# Changes to a helical minibinder against a Flavobacteriales carrier domain

The site on this carrier domain-containing protein from a Flavobacteriales bacterium posed a problem of mixed chemistry. Oily side chains, which favor burial, lay beside acidic ones, which need water or a polar partner, and a binder had to accommodate both. All structures and changes in binding described here were computed, and none was measured at the bench.

Target sequence: MSLNEVTLRERVRAALAPRLAEMGLTQADVGDGMSLTQSGVLDSFALMELIGGLEQALGVELDFEAIEPERITTVKGLASAFAQALAA

Starting binder, 71 residues: SNNLSKSEKKKLEKKIKNIRRYIKKVRKFIKKLEEEDDEDDEEAKELLEFYKDALEELKELLEIVEKILNQ

Here is the predicted structure of the unmutated complex.
């Protein structure tokens, strides 16, 4: 795991924080590999809003042609996808 | 339709642009999942339905926001 991915996981978790608070959850309730979709932490629209917000904050756009659909459903997968986009 | 302030119109136009961008991205994932030839992959089927639900919600939201902008 690269240093950039550690920082990006922290950014993803910061973006999740308002949603977690609404649900009465904390960061400790969310593992890096936990499916955010199957767990119910994010519904389909909330996931797209999270990605769009991260794209704006980081100044990059994810290319959905270049990533697999299941990759963006976890904290670590999102961080990895954004690390890849930032390296390009 | 012109009861909206200039600032409110700009916010709605930005929202429309973002929704359309999300629709394009979600359609790409749907296409990838539909092109899978493993019909026994239940996780892929669940993701497909998840992204199809996302697409429908985004389309509904787009219609609502466009209607507000054009009032």
């Amino acid at each position: 795991m690269s240093l950039n991915e550690v920082t990006l996981r922290e950014r993803v978790r910061a973006a999740l924080a308002p949603r977690l608070a609404e649900m009465g959850l904390t960061q400790a309730d969310v593992g890096d590999g936990m499916s955010l979709t199957q767990s119910g932490v994010l519904d389909s629209f909330a996931l797209m809003e999270l990605i769009g917000g991260l794209e704006q904050a980081l100044g990059v756009e994810l290319d959905f042609e270049a990533i697999e659909p299941e990759r963006i459903t976890t904290v670590k997968g999102l961080a990895s996808a954004f690390a890849q986009a930032l390296a390009a | 339709s012109n009861n909206l302030s200039k600032s409110e119109k700009k916010k709605l136009e930005k929202k429309i642009k973002n929704i359309r961008r999300y629709i394009k991205k979600v359609r790409k994932f749907i296409k990838k999942l539909e092109e899978e030839d493993d019909e026994d992959d239940e996780e892929a089927k669940e993701l497909l339905e998840f992204y199809k639900d996302a697409l429908e919600e985004l389309k509904e939201l787009l219609e609502i926001v466009e209607k507000i902008l054009n009032q």

In the starting model, binder helix 1 ran from target M48 and G52 past E55 and F64 to the loop around P69. Helix 2 met that loop and the target stretch from T37 to L47. This binder was the first working design, against which mutants were compared until one replaced it.

Mutant 1. E46K/Y51N/A54L, all in helix 2, was predicted to destabilize the complex severely. Binder E46 had hydrogen-bonded to target Q38, Y51 had packed on target P69 and bonded to its backbone, and A54 had rested against target S44. The mutant could not be placed reliably on the target, leaving the roles of the reversed charge, lost ring and added bulk unresolved.

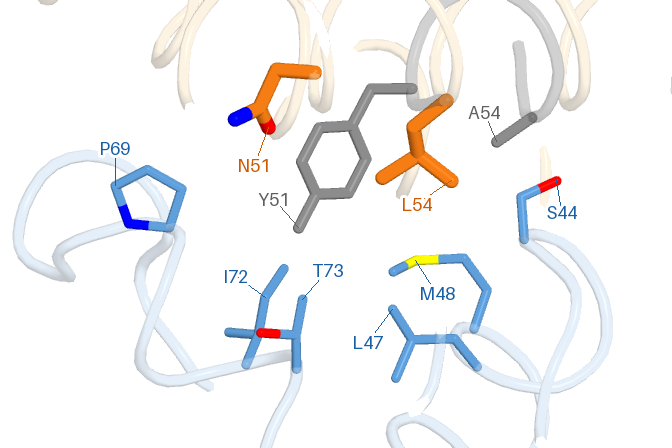
Y51N and A54L near target S44, M48 and P69, with old side chains in gray, new ones in orange and target residues in blue. Each close-up shows one of several predicted models, with close polar atoms joined by dashes; the discussion ignores those that don't recur across predictions.

Mutant 2. E57H, in helix 2, was predicted to stabilize the complex and entered the working design. The glutamate had hydrogen-bonded to target S44, whereas the histidine packed on target F45, plausibly a better pairing for a ring. Elsewhere, binder Y22 gained a hydrogen bond to target E55 and binder L47 reached target P69, while binder E46 lost its bond to target Q38.

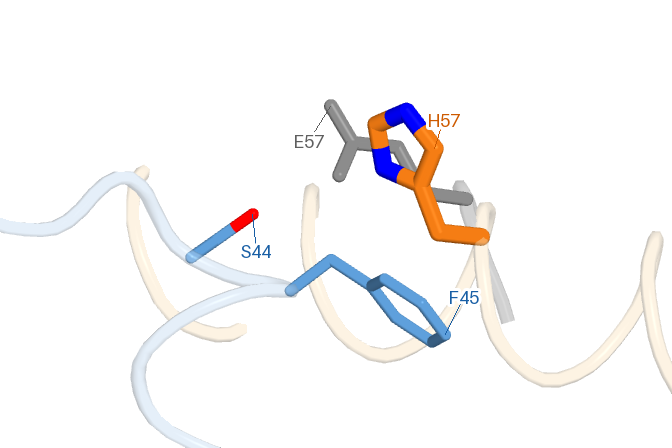
E57H beside target S44 and F45.

Mutant 3. With K25M/F29S in helix 1, the complex was predicted to be far less stable. Binder M25 traded the lysine's salt bridge to target E55 for packing on target M48 and I72. Binder F29 had spread across target F64, I67, E68, P69 and I72, but serine reached only P69. The missing ring seemed the likelier cause, though the pair could not establish that.

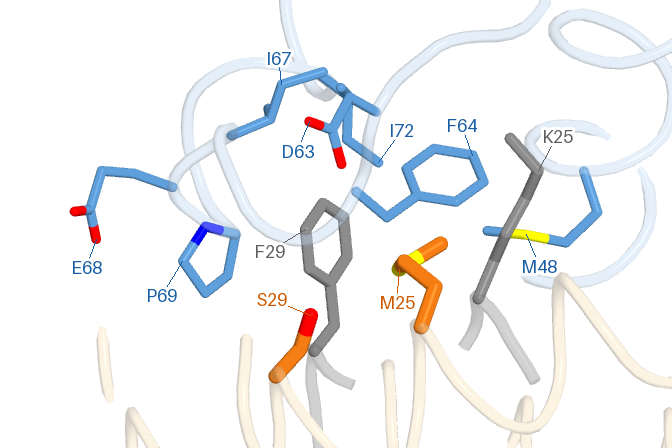
K25M and F29S among target M48, F64, P69 and I72.

Mutant 4. E46A left predicted stability essentially unchanged and was not adopted. The helix 2 glutamate had only grazed target Q38, and alanine made no lasting contact, so little appeared to depend on this side chain.

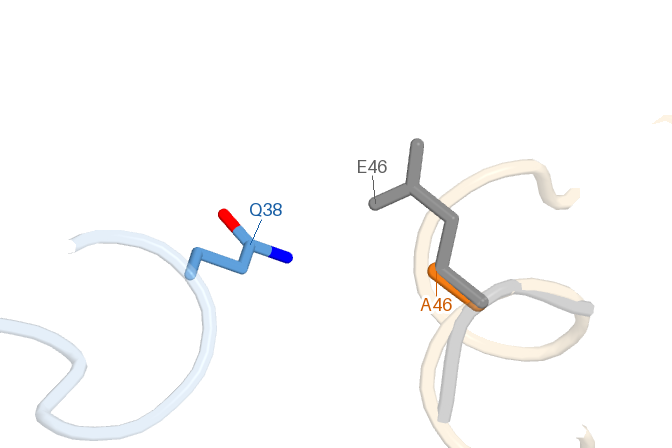
E46A near target Q38.

Mutant 5. The helix 1 pair Y22L/K25P was predicted to destabilize the complex. Binder L22 packed on target M48 in place of the tyrosine's contacts with G52 and E55. Binder P25 still touched target F64 but lost the salt bridge to E55 and a hydrogen bond to the L62 backbone. Proline also lacks the amide hydrogen that a helix relies on, which may have contributed.

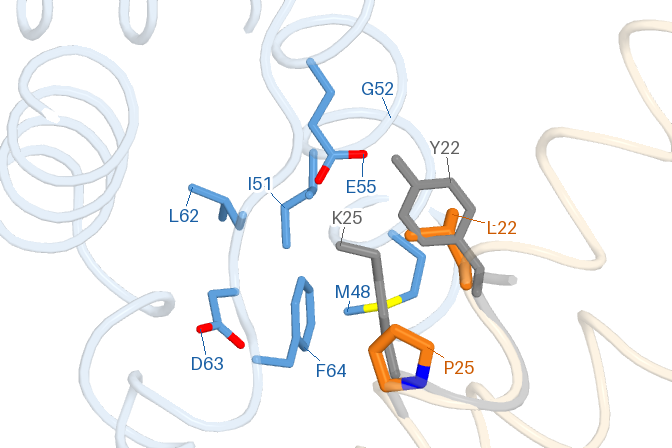
Y22L and K25P facing target M48, G52, E55 and F64.

Mutant 6. K25M alone was predicted to be about neutral and was set aside. Methionine gave up the lysine's polar contacts with target E55 and L62 and packed on target M48 and F64, while binder K28 gained a salt bridge to target E65. The gains apparently balanced the losses, which pointed to F29S as the problem in mutant 3.

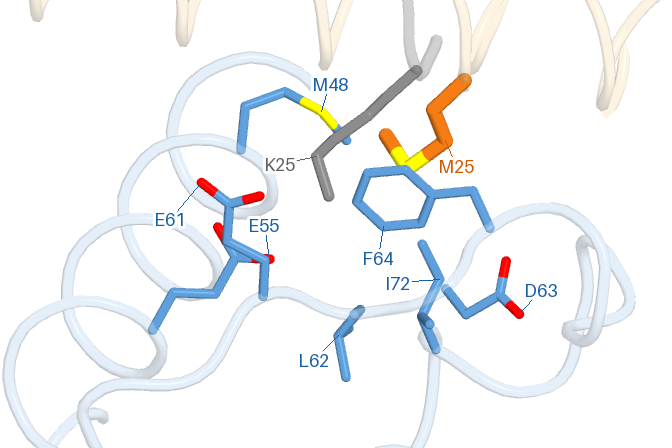
K25M among target M48, E55, L62 and F64.

Mutant 7. For E46D/A54L, the prediction was a large destabilization. Binder D46 made no steady contact. Binder L54 reached target M48 as well as S44, but the alanine's backbone hydrogen bond to S44 disappeared, and binder Y22 and V26 lost packing on the target. The leucine may have wedged the surfaces apart, although it was never tested alone.

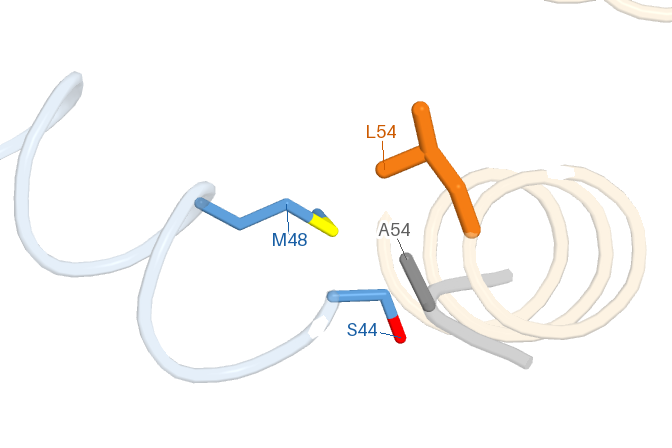
A54L against target S44 and M48.

Mutant 8. E46D/L47I was predicted to destabilize the complex sharply. Binder D46 skimmed target Q38 as the glutamate had. Binder I47 kept target E70 but lost P69, and binder Y51 lost target I72. These modest shifts did not explain so large an effect. Aspartate and isoleucine both favor helices less than the residues they replaced, so helix 2 itself may have suffered.

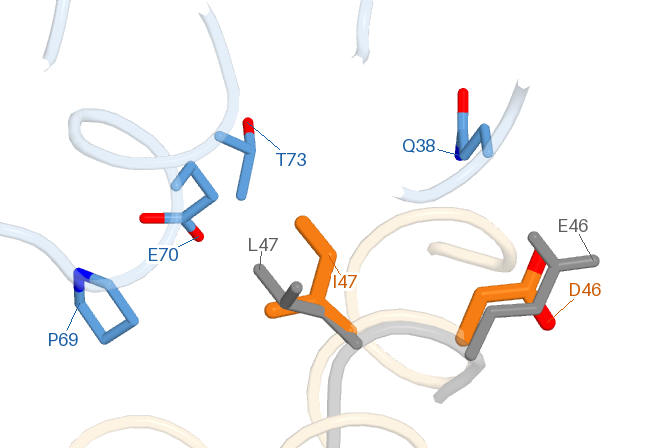
E46D and L47I near target Q38, P69 and E70.

Mutant 9. Y22F was predicted to stabilize the complex and was carried forward. Without its hydroxyl, this helix 1 ring gave up target E55 and packed on target M48, I51 and G52. A fully nonpolar ring probably suited that patch better, and glycine, having no side chain, left it room to approach.

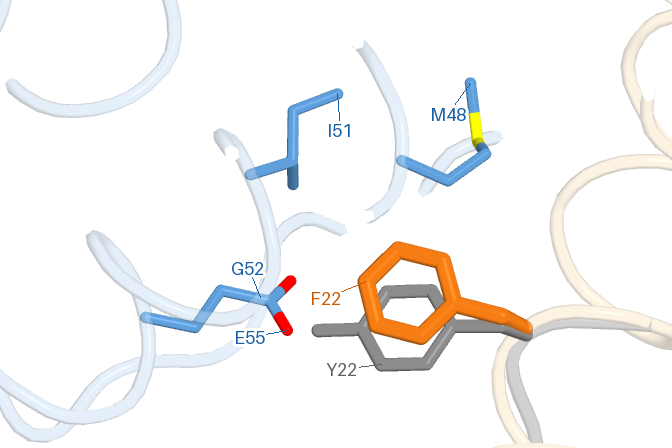
Y22F beside target M48, I51, G52 and E55.

Mutant 10. F29S on its own brought a steep predicted loss of stability. The binder ring had covered target F64, I67, E68, P69 and I72, and with serine there was no dependable bound arrangement. This isolated position 29 as an anchor, presumably because a small polar group could not fill that broad, largely nonpolar surface.

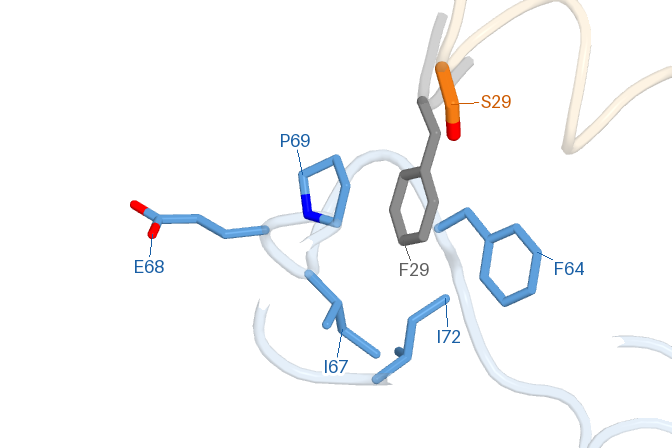
F29S facing target F64, I67, E68, P69 and I72.

Mutant 11. V26E, in helix 1, was predicted to destabilize the complex greatly. Valine had packed on target M48, whereas glutamate only brushed target L47 and F64. Binder F22 also lost target G52, and binder Y51 lost M48. The likely cost was placing a carboxylate among hydrophobic groups with no charged partner.

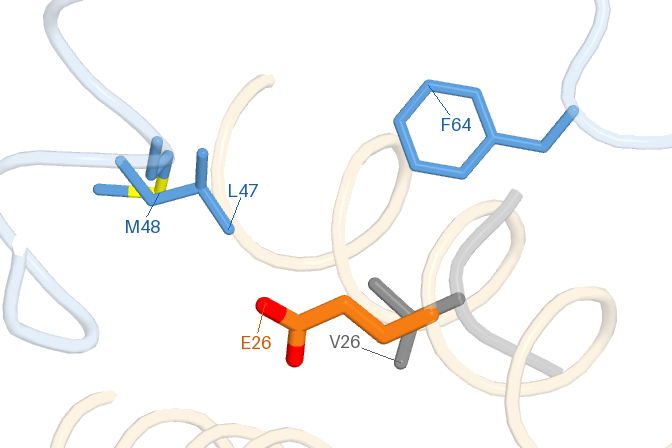
V26E among target L47, M48 and F64.

Mutant 12. V26E/L47F gave a complex predicted to be much less stable. Binder E26 packed on target M48 this time, suggesting that its charge mattered more than a missing contact. Binder F47 kept target E70 and added T73, while binder H57 lost target F45. V26E alone had been enough for a large loss, so L47F could not be judged.

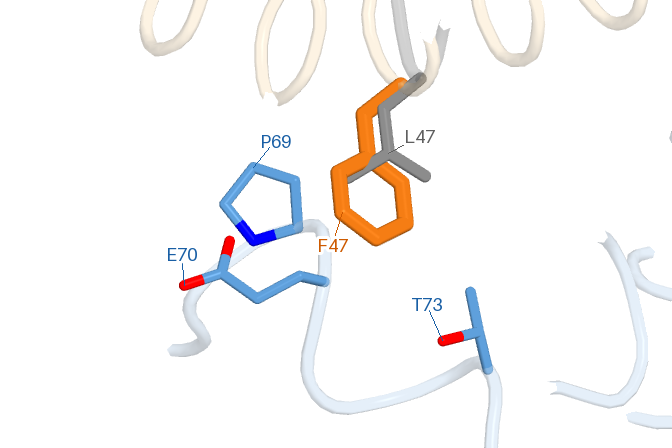
L47F near target P69, E70 and T73.

Mutant 13. K25M/L58Y/L61G was predicted to stabilize the complex, and all three changes joined the working design. Binder M25 exchanged the lysine's polar contacts for packing on target I72 alongside F64, while binder R21 took over the bond to the target L62 backbone. In helix 2, L58 had packed only on target F45, but Y58 covered S44, F45 and M48 and hydrogen-bonded to the S44 backbone. Binder G61 kept little of the leucine's contact with F45. The tyrosine was a plausible source of the gain, perhaps given room by the glycine, but neither was tested alone.

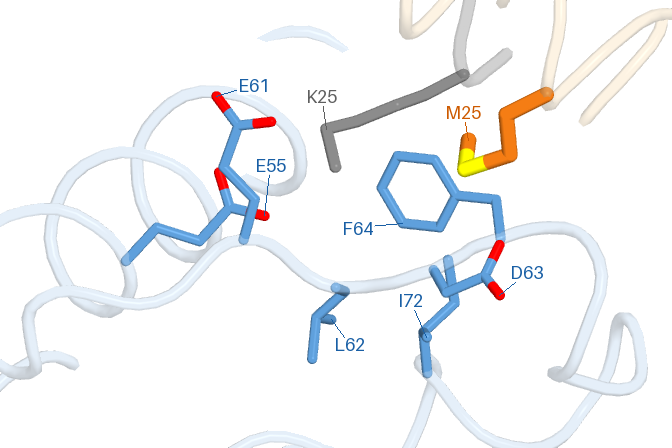
K25M among target E55, L62, F64 and I72.

Mutant 14. E46A/Y58W was predicted to destabilize the complex heavily. Binder A46 still touched target Q38 but lost the glutamate's hydrogen bond. Binder W58 packed on the same target residues as tyrosine, without the bond to the S44 backbone. Since E46A had been neutral earlier, the bulkier ring and its missing hydroxyl were the more likely cause.

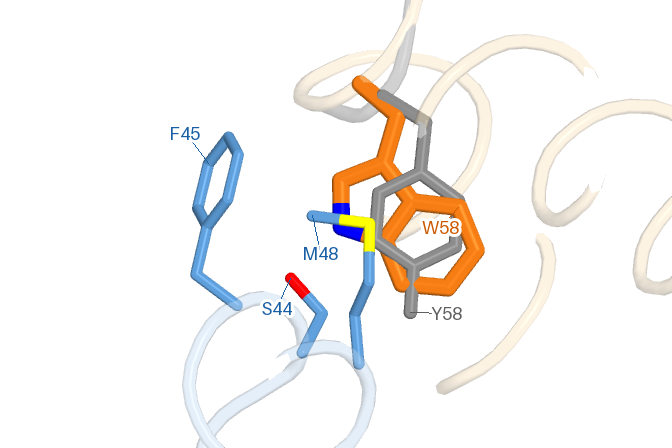
Y58W against target S44, F45 and M48.

Mutant 15. Predicted stability rose with N18L/E46A, and both changes were kept. In helix 1, asparagine had scarcely reached target M48, whereas leucine packed on M48 and G52, and binder K15 gained a salt bridge to target E49. Binder A46 lost the hydrogen bond to target Q38 and nearly all contact with it. Given mutant 4, the benefit probably came from leucine extending the hydrophobic cover.

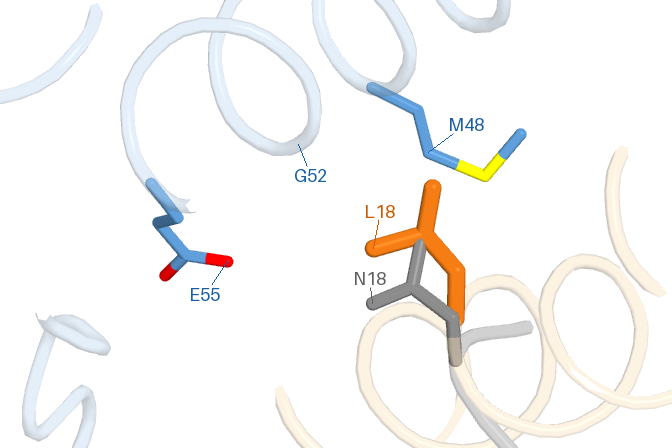
N18L beside target M48, G52 and E55.

Mutant 16. Y51F/H57D made no appreciable difference to predicted stability and was not retained. Binder F51 lost the tyrosine's packing and backbone hydrogen bond at target P69 and settled on I72. Binder D57, like the histidine by this stage, bonded to target S44 and packed on F45. Neither the hydroxyl at 51 nor the ring at 57 seemed essential here, although opposing effects could have cancelled.

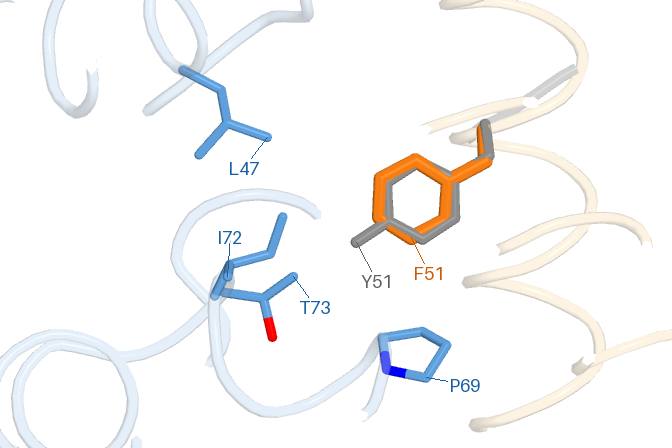
Y51F among target L47, P69, I72 and T73.

The best design was mutant 15, which carried N18L/Y22F/K25M/E46A/E57H/L58Y/L61G. Its interface was modelled with confidence, and its complex was predicted to be far more stable than the starting one.

Final binder: SNNLSKSEKKKLEKKIKLIRRFIKMVRKFIKKLEEEDDEDDEEAKALLEFYKDALEHYKEGLEIVEKILNQ

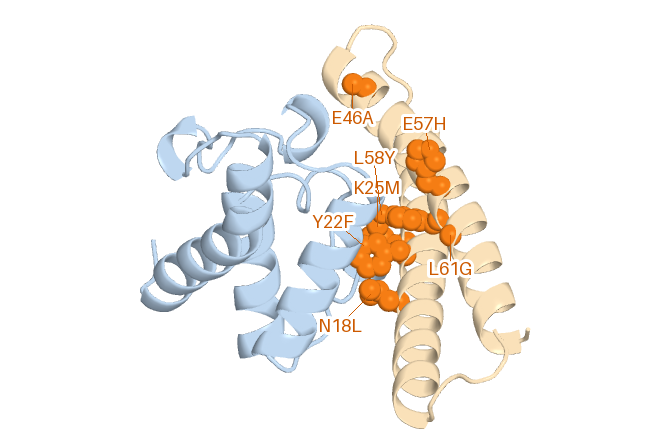
The whole final complex, with the target in pale blue, the binder in pale orange and the side chains that differ from the start as orange spheres.

For this target, the predictions favored a continuous nonpolar face on binder helix 1. It held leucine at 18 and phenylalanine at 22 over target M48 and its neighbors, and phenylalanine at 29 against target P69 and I72, with either methionine or lysine tolerated at 25. On helix 2, the favored design placed binder F50 against target T37, D43, S44 and L47, binder Y51 at target P69, and binder H57 and Y58 over target S44 and F45. Position 46 accepted alanine. Around this core, binder K15, R21 and K28 paired with target E49, E55 and E65, respectively.

The predictions argued most clearly against serine at binder position 29 and glutamate at 26. Proline at 25, aspartate at 46, isoleucine at 47, leucine at 54 and tryptophan at 58 were also disfavored, with less certainty because each appeared only alongside other changes.